# Substitutions in a nanobody against a bacterial Arm DNA-binding domain-containing protein

The target is a bacterial Arm DNA-binding domain-containing protein.

Target sequence: MPKRTVPLTDIQVRNIKPQQKEIKLFDGGGLFLLVTPAGGKLWRLKYRFDGKDKKLSFGAYPEISLLAARQKRDEARA

Starting nanobody, numbered sequentially rather than by an antibody scheme: QVQLVESGGGLVQAGDSLRLSCAASGRTSDIYTMAWFRQAPGKEREFVAAIRWSSGTTYYADSVRGRFTISKDNAKNTVNLRMNSLKSEDTAIYYCAANNVRYESDEIPEQLFEYWGQGTQVTVSS

Predicted complex (target, then binder):
């Protein structure tokens, strides 16, 4: 079977600290957490539409939990 | 679920070469990046080198670029660090680390690394 992206854990999302440049952490299915240098943790969904890459924003951690972000991903992909 | 065991440390003279190895066991199919970090006495642990497991892309700290080479052996789930032209400043405990989270970043922060070895001492005398 092909290797899948290993899902994030709540501990990983909670504990990741900002760096000098942004970091993207991938949960799978196009969902990622964007960690900005200013300390923001923003949920984004990367997807393809009409041959182009697109991104949706689902809000910020911790207001939007990992579970909630996954639900938004699944709804958007349906 | 990943265990890392370093080997190859020791006492050497300045200018010498040394090769460190890190053997990974357990759920190694999930490894995304393997890396070496080091910690000198009284200092914070710092990044040394990393290799992206699937692509083989390598990353080096500026202090070691051109002197150290990281490589991997997929069949043995082993990462090696060949250290040439060693300096007294390279004296430290060297840690092997691994992470399974897929990420995009220009930096290799230690907080992304979930699994750590016990460390191996490298001492460079002048």
């Amino acid at each position: 079977m092909p290797k899948r992206t290993v899902p994030l854990t709540d501990i990983q999302v909670r504990n990741i600290k900002p760096q000098q440049k942004e970091i993207k952490l991938f949960d799978g299915g196009g969902l990622f957490l964007l960690v900005t240098p200013a300390g923001g943790k923003l949920w984004r969904l990367k997807y393809r539409f009409d041959g182009k890459d697109k991104k949706l924003s689902f809000g910020a951690y911790p207001e939007i939990s990992l579970l909630a972000a996954r639900q938004k991903r699944d709804e958007a992909r349906a | 679920q990943v265990q890392l065991v370093e080997s190859g440390g020791g006492l050497v003279q300045a200018g010498d070469s040394l090769r460190l190895s890190c053997a990974a066991s357990g759920r190694t199919s999930d490894i995304y990046t393997m890396a070496w970090f080091r910690q000198a006495p009284g200092k914070e642990r710092e990044f040394v080198a990393a290799i992206r497991w699937s692509s083989g892309t390598t990353y080096y700290a500026d202090s070691v670029r051109g002197r150290f080479t990281i490589s991997k052996d997929n069949a043995k789930n082993t990462v090696n660090l060949r250290m040439n032209s060693l300096k007294s400043e390279d004296t430290a405990i060297y840690y092997c680390a691994a992470n399974n989270v897929r990420y995009e970043s220009d930096e290799i922060p230690e907080q992304l690394f979930e699994y750590w070895g016990q460390g191996t001492q490298v001492t460079v005398s002048s």

All structures and outcomes described here are computed predictions, not laboratory measurements.

1. The first mutant changes Arg102 to Lys in the nanobody's CDR3, and the predicted effect is about neutral. Either residue lies against the target's Phe26 and forms a backbone-to-backbone hydrogen bond with it. That bond needs no particular side chain, and lysine is long and positively charged like arginine, which probably explains the tolerance. The starting design remains the parent, the best design so far and the basis for the next mutant.

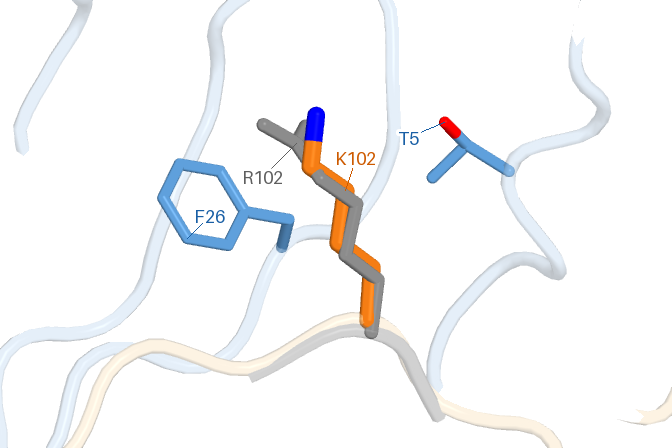
Arg102 to Lys beside the target's Thr5 and Phe26, with the old side chain in gray, the new one in orange and target residues in blue. In every panel, a dashed line is a polar contact in that particular model; some don't hold up in repeat predictions, and the text doesn't count them.

2. Ser29 to Glu in CDR1, together with Leu112 to Glu in CDR3, is expected to hurt badly. In the parent, the backbone of Ser29 hydrogen-bonds to the target's Lys3, and Leu112 grazes the target's Ile16 and Leu25. The mutant cannot be placed reliably on the target, so its contacts are unknown. A carboxylate beside two hydrophobic side chains is a plausible cause, though the pair does not isolate it. Neither substitution is kept.

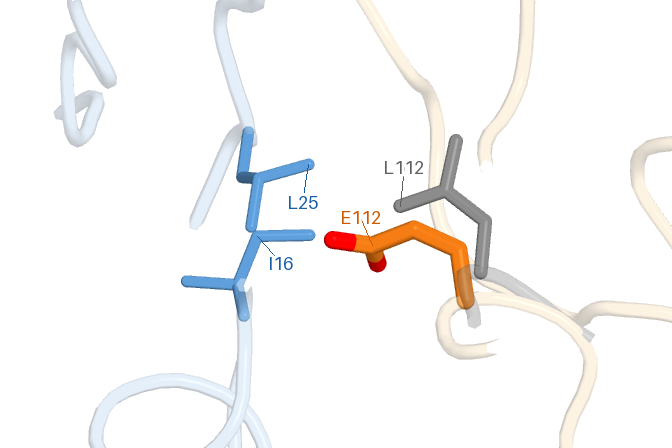
Leu112 to Glu near the target's Ile16 and Leu25, with the mutant superimposed on the parent's pose.

3. With Ser105 to Asp and Gln111 to Ile, both in CDR3, the predicted effect is strongly negative. The parent's Ser105 rests on the target's Ile23, while Gln111 lies against the target's Ile16 and Lys17 and hydrogen-bonds to the Lys17 backbone. No dependable arrangement emerges for the mutant. Aspartate would bring a charge to a nonpolar contact, and isoleucine has no side-chain amide for hydrogen bonding, so either could be responsible. The parent stands.

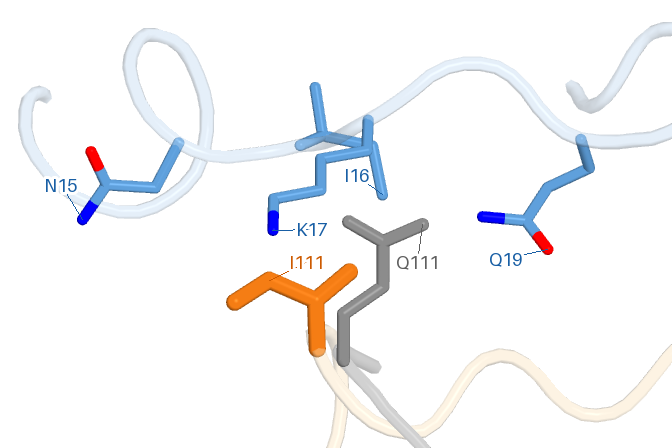
Gln111 to Ile, shown with the target's Asn15, Ile16, Lys17 and Gln19.

4. Leu112 to Tyr, made alone, is expected to hurt. Leucine only brushes the target's Ile16 and Leu25, whereas tyrosine presses against Ile16 and Ile23. Elsewhere, the nanobody's Val101 loses its contact with the target's Leu8. The larger ring may shift CDR3, gaining local packing at the expense of another part of the loop. Leucine stays.

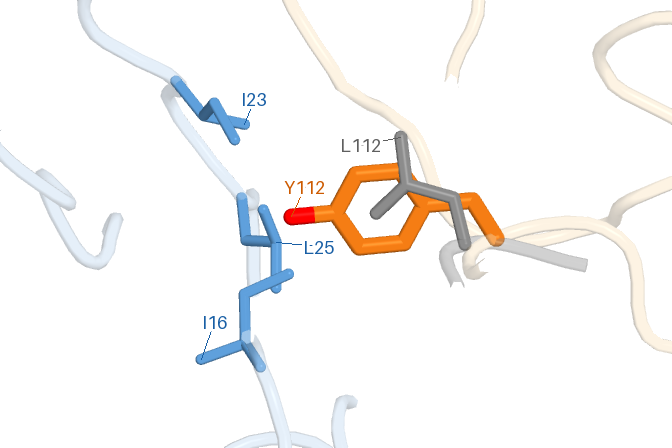
Leu112 to Tyr among the target's Ile16, Ile23 and Leu25.

5. For Asn100 to Thr in CDR3, the predicted effect is positive. Both residues sit against the target's Val6, and the nanobody's Glu107 loses a hydrogen bond to the backbone of the target's Gln20, so the contacts alone do not explain the gain. Threonine's branched, methyl-bearing side chain may suit a valine neighbor better than a polar amide does. This mutant becomes the parent.

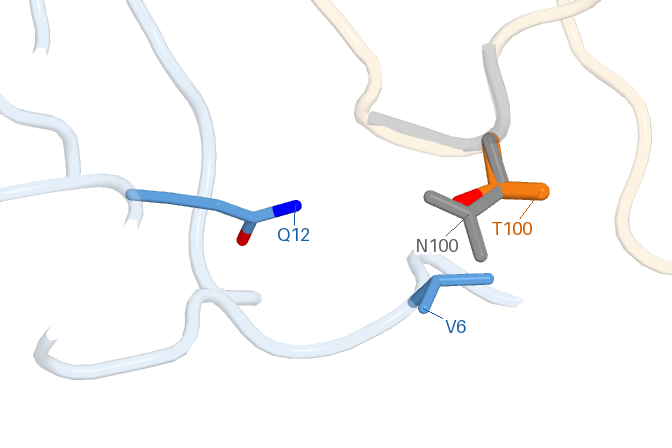
Asn100 to Thr, shown with the target's Val6 and Gln12.

6. Changing Ser29 to Asn and Ile31 to Leu in CDR1 is expected to hurt. Neither position holds a lasting contact with the target, in the current parent or in the mutant, so the interface offers no explanation. An effect on the loop's own shape is possible. Both substitutions are dropped.

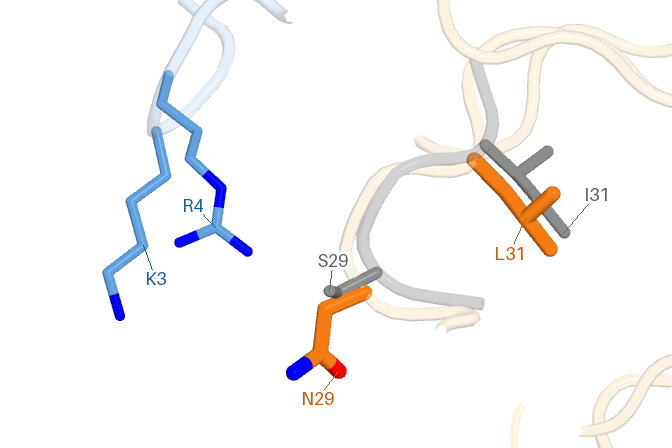
Ser29 to Asn and Ile31 to Leu, shown with the target's Lys3 and Arg4.

7. Ser105 to Arg comes with Leu112 to Val, and the predicted effect is very negative. In this parent, Ser105 meets the target's Ile23, and Leu112 is seated against the target's Ile16 and Leu25. The mutant's position on the target is too uncertain to read contacts from. Arginine may be too bulky for the serine site, and valine may be too short to reach leucine's partners. The parent is unchanged.

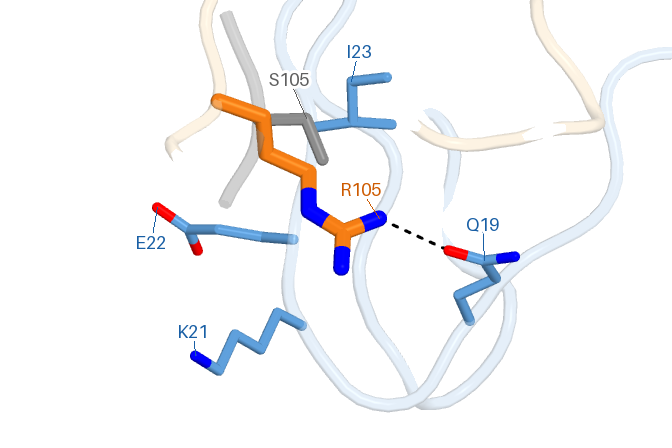
Ser105 to Arg, shown with the target's Gln19, Lys21, Glu22 and Ile23.

8. The CDR3 pair Ser105 to Ile and Glu107 to His is expected to hurt severely. Ile105 keeps serine's contact with the target's Ile23 and adds one with Gln19. Where Glu107 only skims the target's Gln19, Gln20 and Lys21, histidine lies against Gln19 and hydrogen-bonds to it. These added contacts do not account for the decline, and the mutant is discarded. Aspartate, arginine and isoleucine at 105 all appear in much poorer mutants, which suggests a need for a small residue, although each comes with a second substitution.

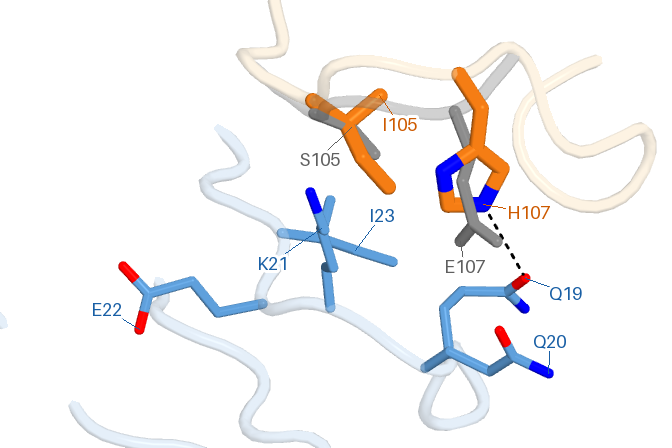
Ser105 to Ile and Glu107 to His beside the target's Gln19, Gln20, Lys21, Glu22 and Ile23.

9. Combining Asp30 to Ser in CDR1 with Gln111 to Thr has a negative predicted effect. The parent's Asp30 forms a salt bridge with the target's Arg4 and leans on Val6, while the small, neutral serine hardly reaches either. Thr111 retains the contact and backbone hydrogen bond with the target's Lys17, but trades the target's Ile16 for Asn15. Losing the charge pair, the hydrophobic neighbor or both could explain the result. The parent keeps Asp30 and Gln111.

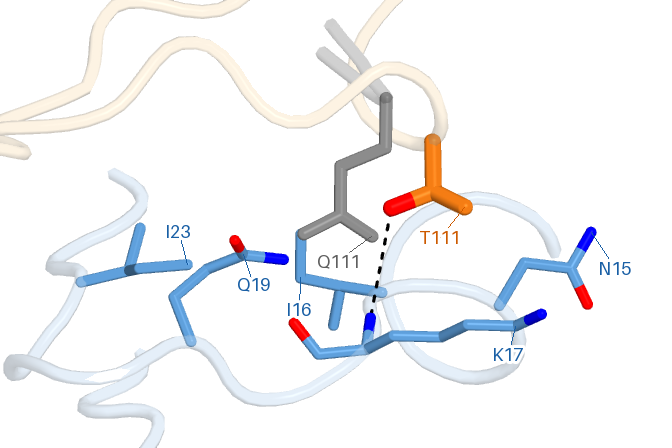
Gln111 to Thr, shown with the target's Asn15, Ile16, Lys17, Gln19 and Ile23.

10. Ser29 to Glu, this time with Val101 to Ile in CDR3, is expected to help. Position 29 goes from no lasting contact to a faint one with the target's Pro2. Val101 sits against the target's Leu8 and Leu25, and isoleucine, one carbon larger, sits against Leu8 and Gln12. A better fit at 101 is the likelier cause, but glutamate could also suit this positively charged target. Both substitutions enter the parent. Because Glu29 is tolerated here, suspicion for the second mutant falls more heavily on Leu112 to Glu.

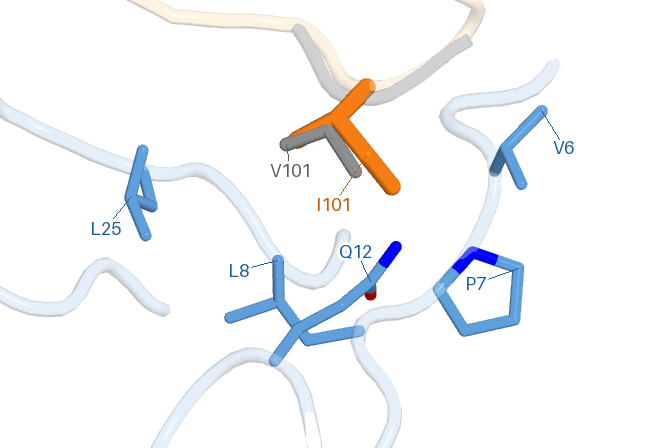
Val101 to Ile among the target's Val6, Pro7, Leu8, Gln12 and Leu25.

11. For Thr100 to Trp with Glu107 to Ser, the predicted effect is strongly negative. Tryptophan still meets the target's Val6, and serine gives up glutamate's marginal contact with the target's Gln19 and Gln20. The nanobody's Leu112 also comes away from the target's Leu25. A large indole in place of compact threonine may disturb how the loop sits, though a contribution from serine cannot be excluded. Neither is carried forward.

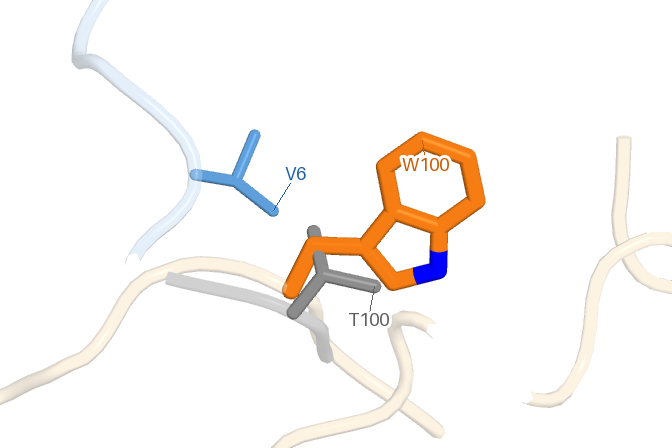
Thr100 to Trp beside the target's Val6.

12. A mutant carrying Asp30 to Ser and Arg102 to Phe is expected to hurt. Phe102 preserves the packing and backbone hydrogen bond with the target's Phe26, and also reaches the target's Met1 and Pro2. Ser30 retains only a trace of aspartate's contact with the target's Val6. Both mutants containing Ser30 fall behind their parents, which points to a role for aspartate without proving it. Contacts with a chain end, which is often mobile, may add little. The parent stays as it is.

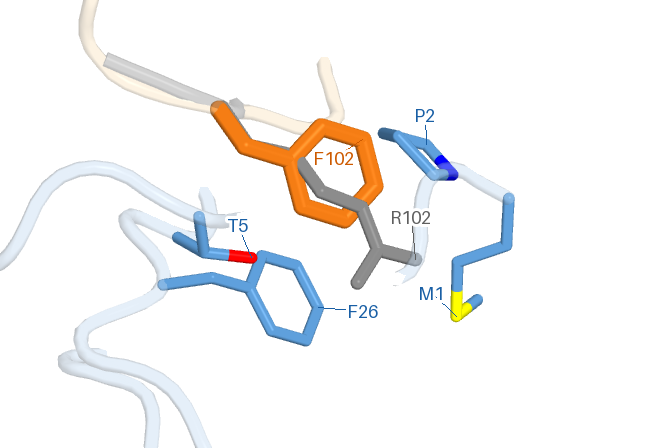
Arg102 to Phe, shown with the target's Met1, Pro2, Thr5 and Phe26.

13. Glu104 to Asp in CDR3 is paired with Gln111 to Ile, and the predicted effect is sharply negative. Asp104 keeps the backbone pairing with the target's Lys24 and the packing against Lys24 and Phe26. However, the shorter acid hydrogen-bonds to the Lys24 backbone and no longer forms glutamate's salt bridge. Ile111 touches the target's Asn15 and Ile16 but loses the contact and hydrogen bond with Lys17. Elsewhere, the nanobody's Tyr103 gains a contact with the target's Ile23, and its Asp106 loses a salt bridge to the target's Lys21. The lost polar interactions plausibly outweigh the gains, and the mutant is set aside.

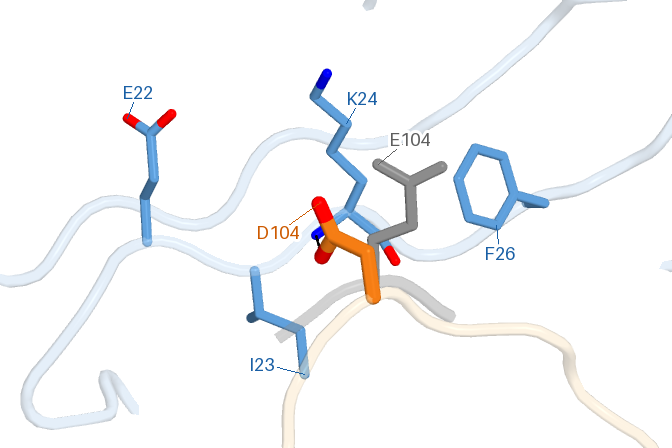
Glu104 to Asp beside the target's Glu22, Ile23, Lys24 and Phe26.

14. Together, Asp106 to Trp and Gln111 to Tyr in CDR3 are expected to hurt. Trp106 stays against the target's Lys21 without aspartate's salt bridge, and the backbones of nanobody residues 106 and 107 gain hydrogen bonds to the target's Gln19. Tyr111 reproduces glutamine's contacts with the target's Ile16 and Lys17, including the hydrogen bond. Meanwhile, the nanobody's Glu104 loses its salt bridge to the target's Lys24. Accommodating two large rings may strain the loop, but their separate effects are unknown. The parent is retained.

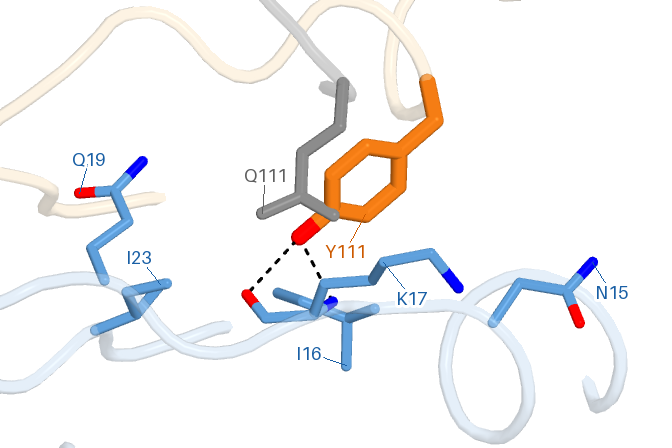
Gln111 to Tyr, shown with the target's Asn15, Ile16, Lys17, Gln19 and Ile23.

15. With Ser54 to Arg in CDR2 and Asp106 to Tyr, the predicted effect is positive. Ser54 touches the target's Met1 and hydrogen-bonds to its backbone, whereas arginine finds no stable partner. Tyr106 gives up the salt bridge with the target's Lys21 but still lies against that residue. The contacts do not readily explain the improvement. An aromatic ring can cover the hydrocarbon part of a lysine, yet the previous mutant shows that a ring at 106 is no guarantee, and Arg54 could act indirectly. Both substitutions pass into the new parent.

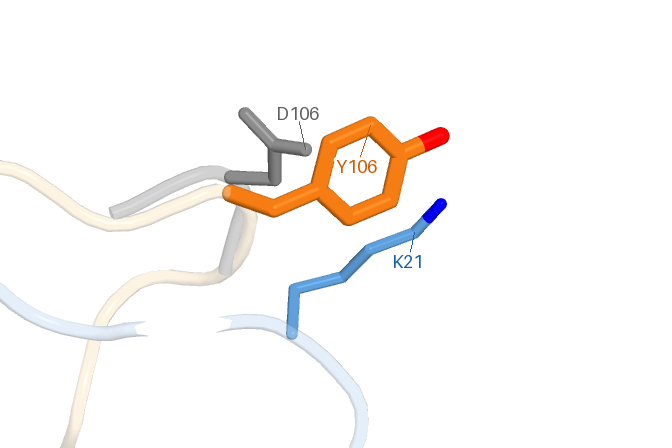
Asp106 to Tyr beside the target's Lys21.

16. Changing Ile101 to His and Tyr103 to Ser in CDR3 is expected to hurt greatly. Histidine keeps isoleucine's contacts with the target's Leu8 and Gln12, adds Val6 and Pro7, and hydrogen-bonds to Gln12 and the Pro7 backbone. Nanobody position 103 only grazes the target's Lys24, Leu25 and Phe26 with either residue. Farther along CDR3, Glu107 gains contacts with the target's Gln19 and Gln20, including a hydrogen bond, but Gln111 loses its hydrogen bond to the target's Lys17 and Leu112 leaves the target's Leu25. A polar ring may fit this largely nonpolar patch poorly, or Tyr103 may be needed to support the loop. The parent stands.

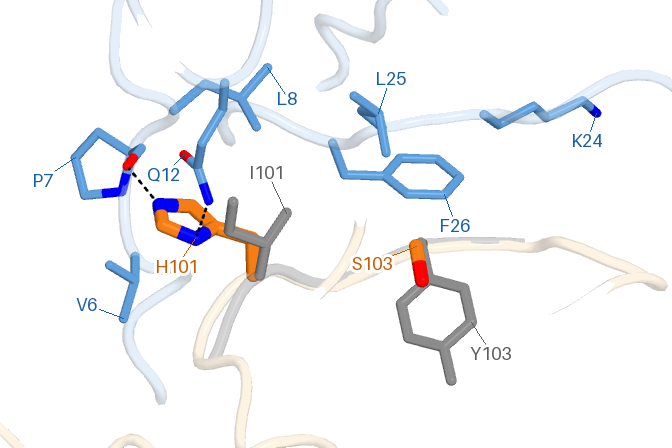
Ile101 to His and Tyr103 to Ser, shown with the target's Val6, Pro7, Leu8, Gln12, Lys24, Leu25 and Phe26.

The best design overall is mutant 15, which carries Ser29 to Glu, Ser54 to Arg, Asn100 to Thr, Val101 to Ile and Asp106 to Tyr. Relative to the starting nanobody, their combined predicted effect is strongly positive, and the interface is modelled with confidence.

Final sequence: QVQLVESGGGLVQAGDSLRLSCAASGRTEDIYTMAWFRQAPGKEREFVAAIRWRSGTTYYADSVRGRFTISKDNAKNTVNLRMNSLKSEDTAIYYCAANTIRYESYEIPEQLFEYWGQGTQVTVSS

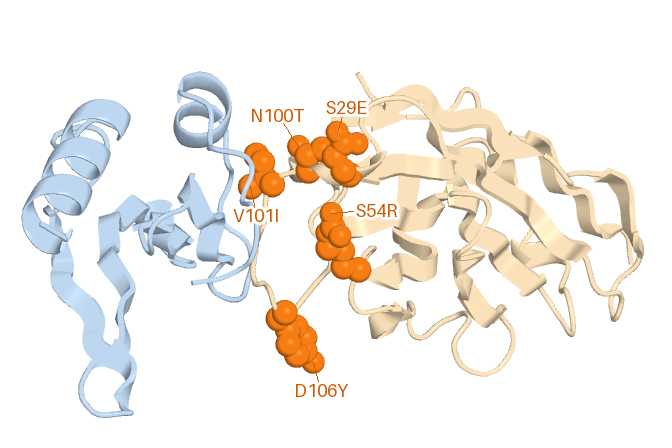
The whole final complex, with the target in pale blue, the nanobody in pale orange and the side chains that differ from the start as orange spheres.

The predictions favor a binder that engages this target mainly through CDR3. Arg102 and Glu104 pair their backbones with the target's strand at Phe26 and Lys24. Lysine serves about as well at 102, while 104 seems best left as glutamate, even though its salt bridge is not seen in the final model. Compact, branched side chains are favored at 100 and 101, with threonine against the target's Val6 and isoleucine against its Leu8 and Gln12. Of the retained substitutions, only Thr100 is shown to improve the prediction by itself.

Farther along the loop, the predictions favor a small serine at 105 against the target's Ile23, and accept tyrosine at 106 against its Lys21. They favor glutamine at 111, which combines contact with the target's Ile16 and a hydrogen bond to the Lys17 backbone, and leucine at 112 against the target's Ile16 and Leu25. In CDR1, aspartate at 30 suits the target's Arg4 and Val6, while the nanobody's Arg27 remains near the like charge of Arg4, a possible weakness that is untested.

The predictions disfavor tyrosine at 112. On the less direct evidence of paired substitutions, they also disfavor a charged or shorter residue there, larger or charged residues at 105, tryptophan at 100, histidine at 101, serine at 30 and every replacement tried for Gln111. Several poorer mutants gain contacts at the substituted site while losing them elsewhere, so the favored side chains appear to be those that fit their own patch and leave the rest of CDR3 in place.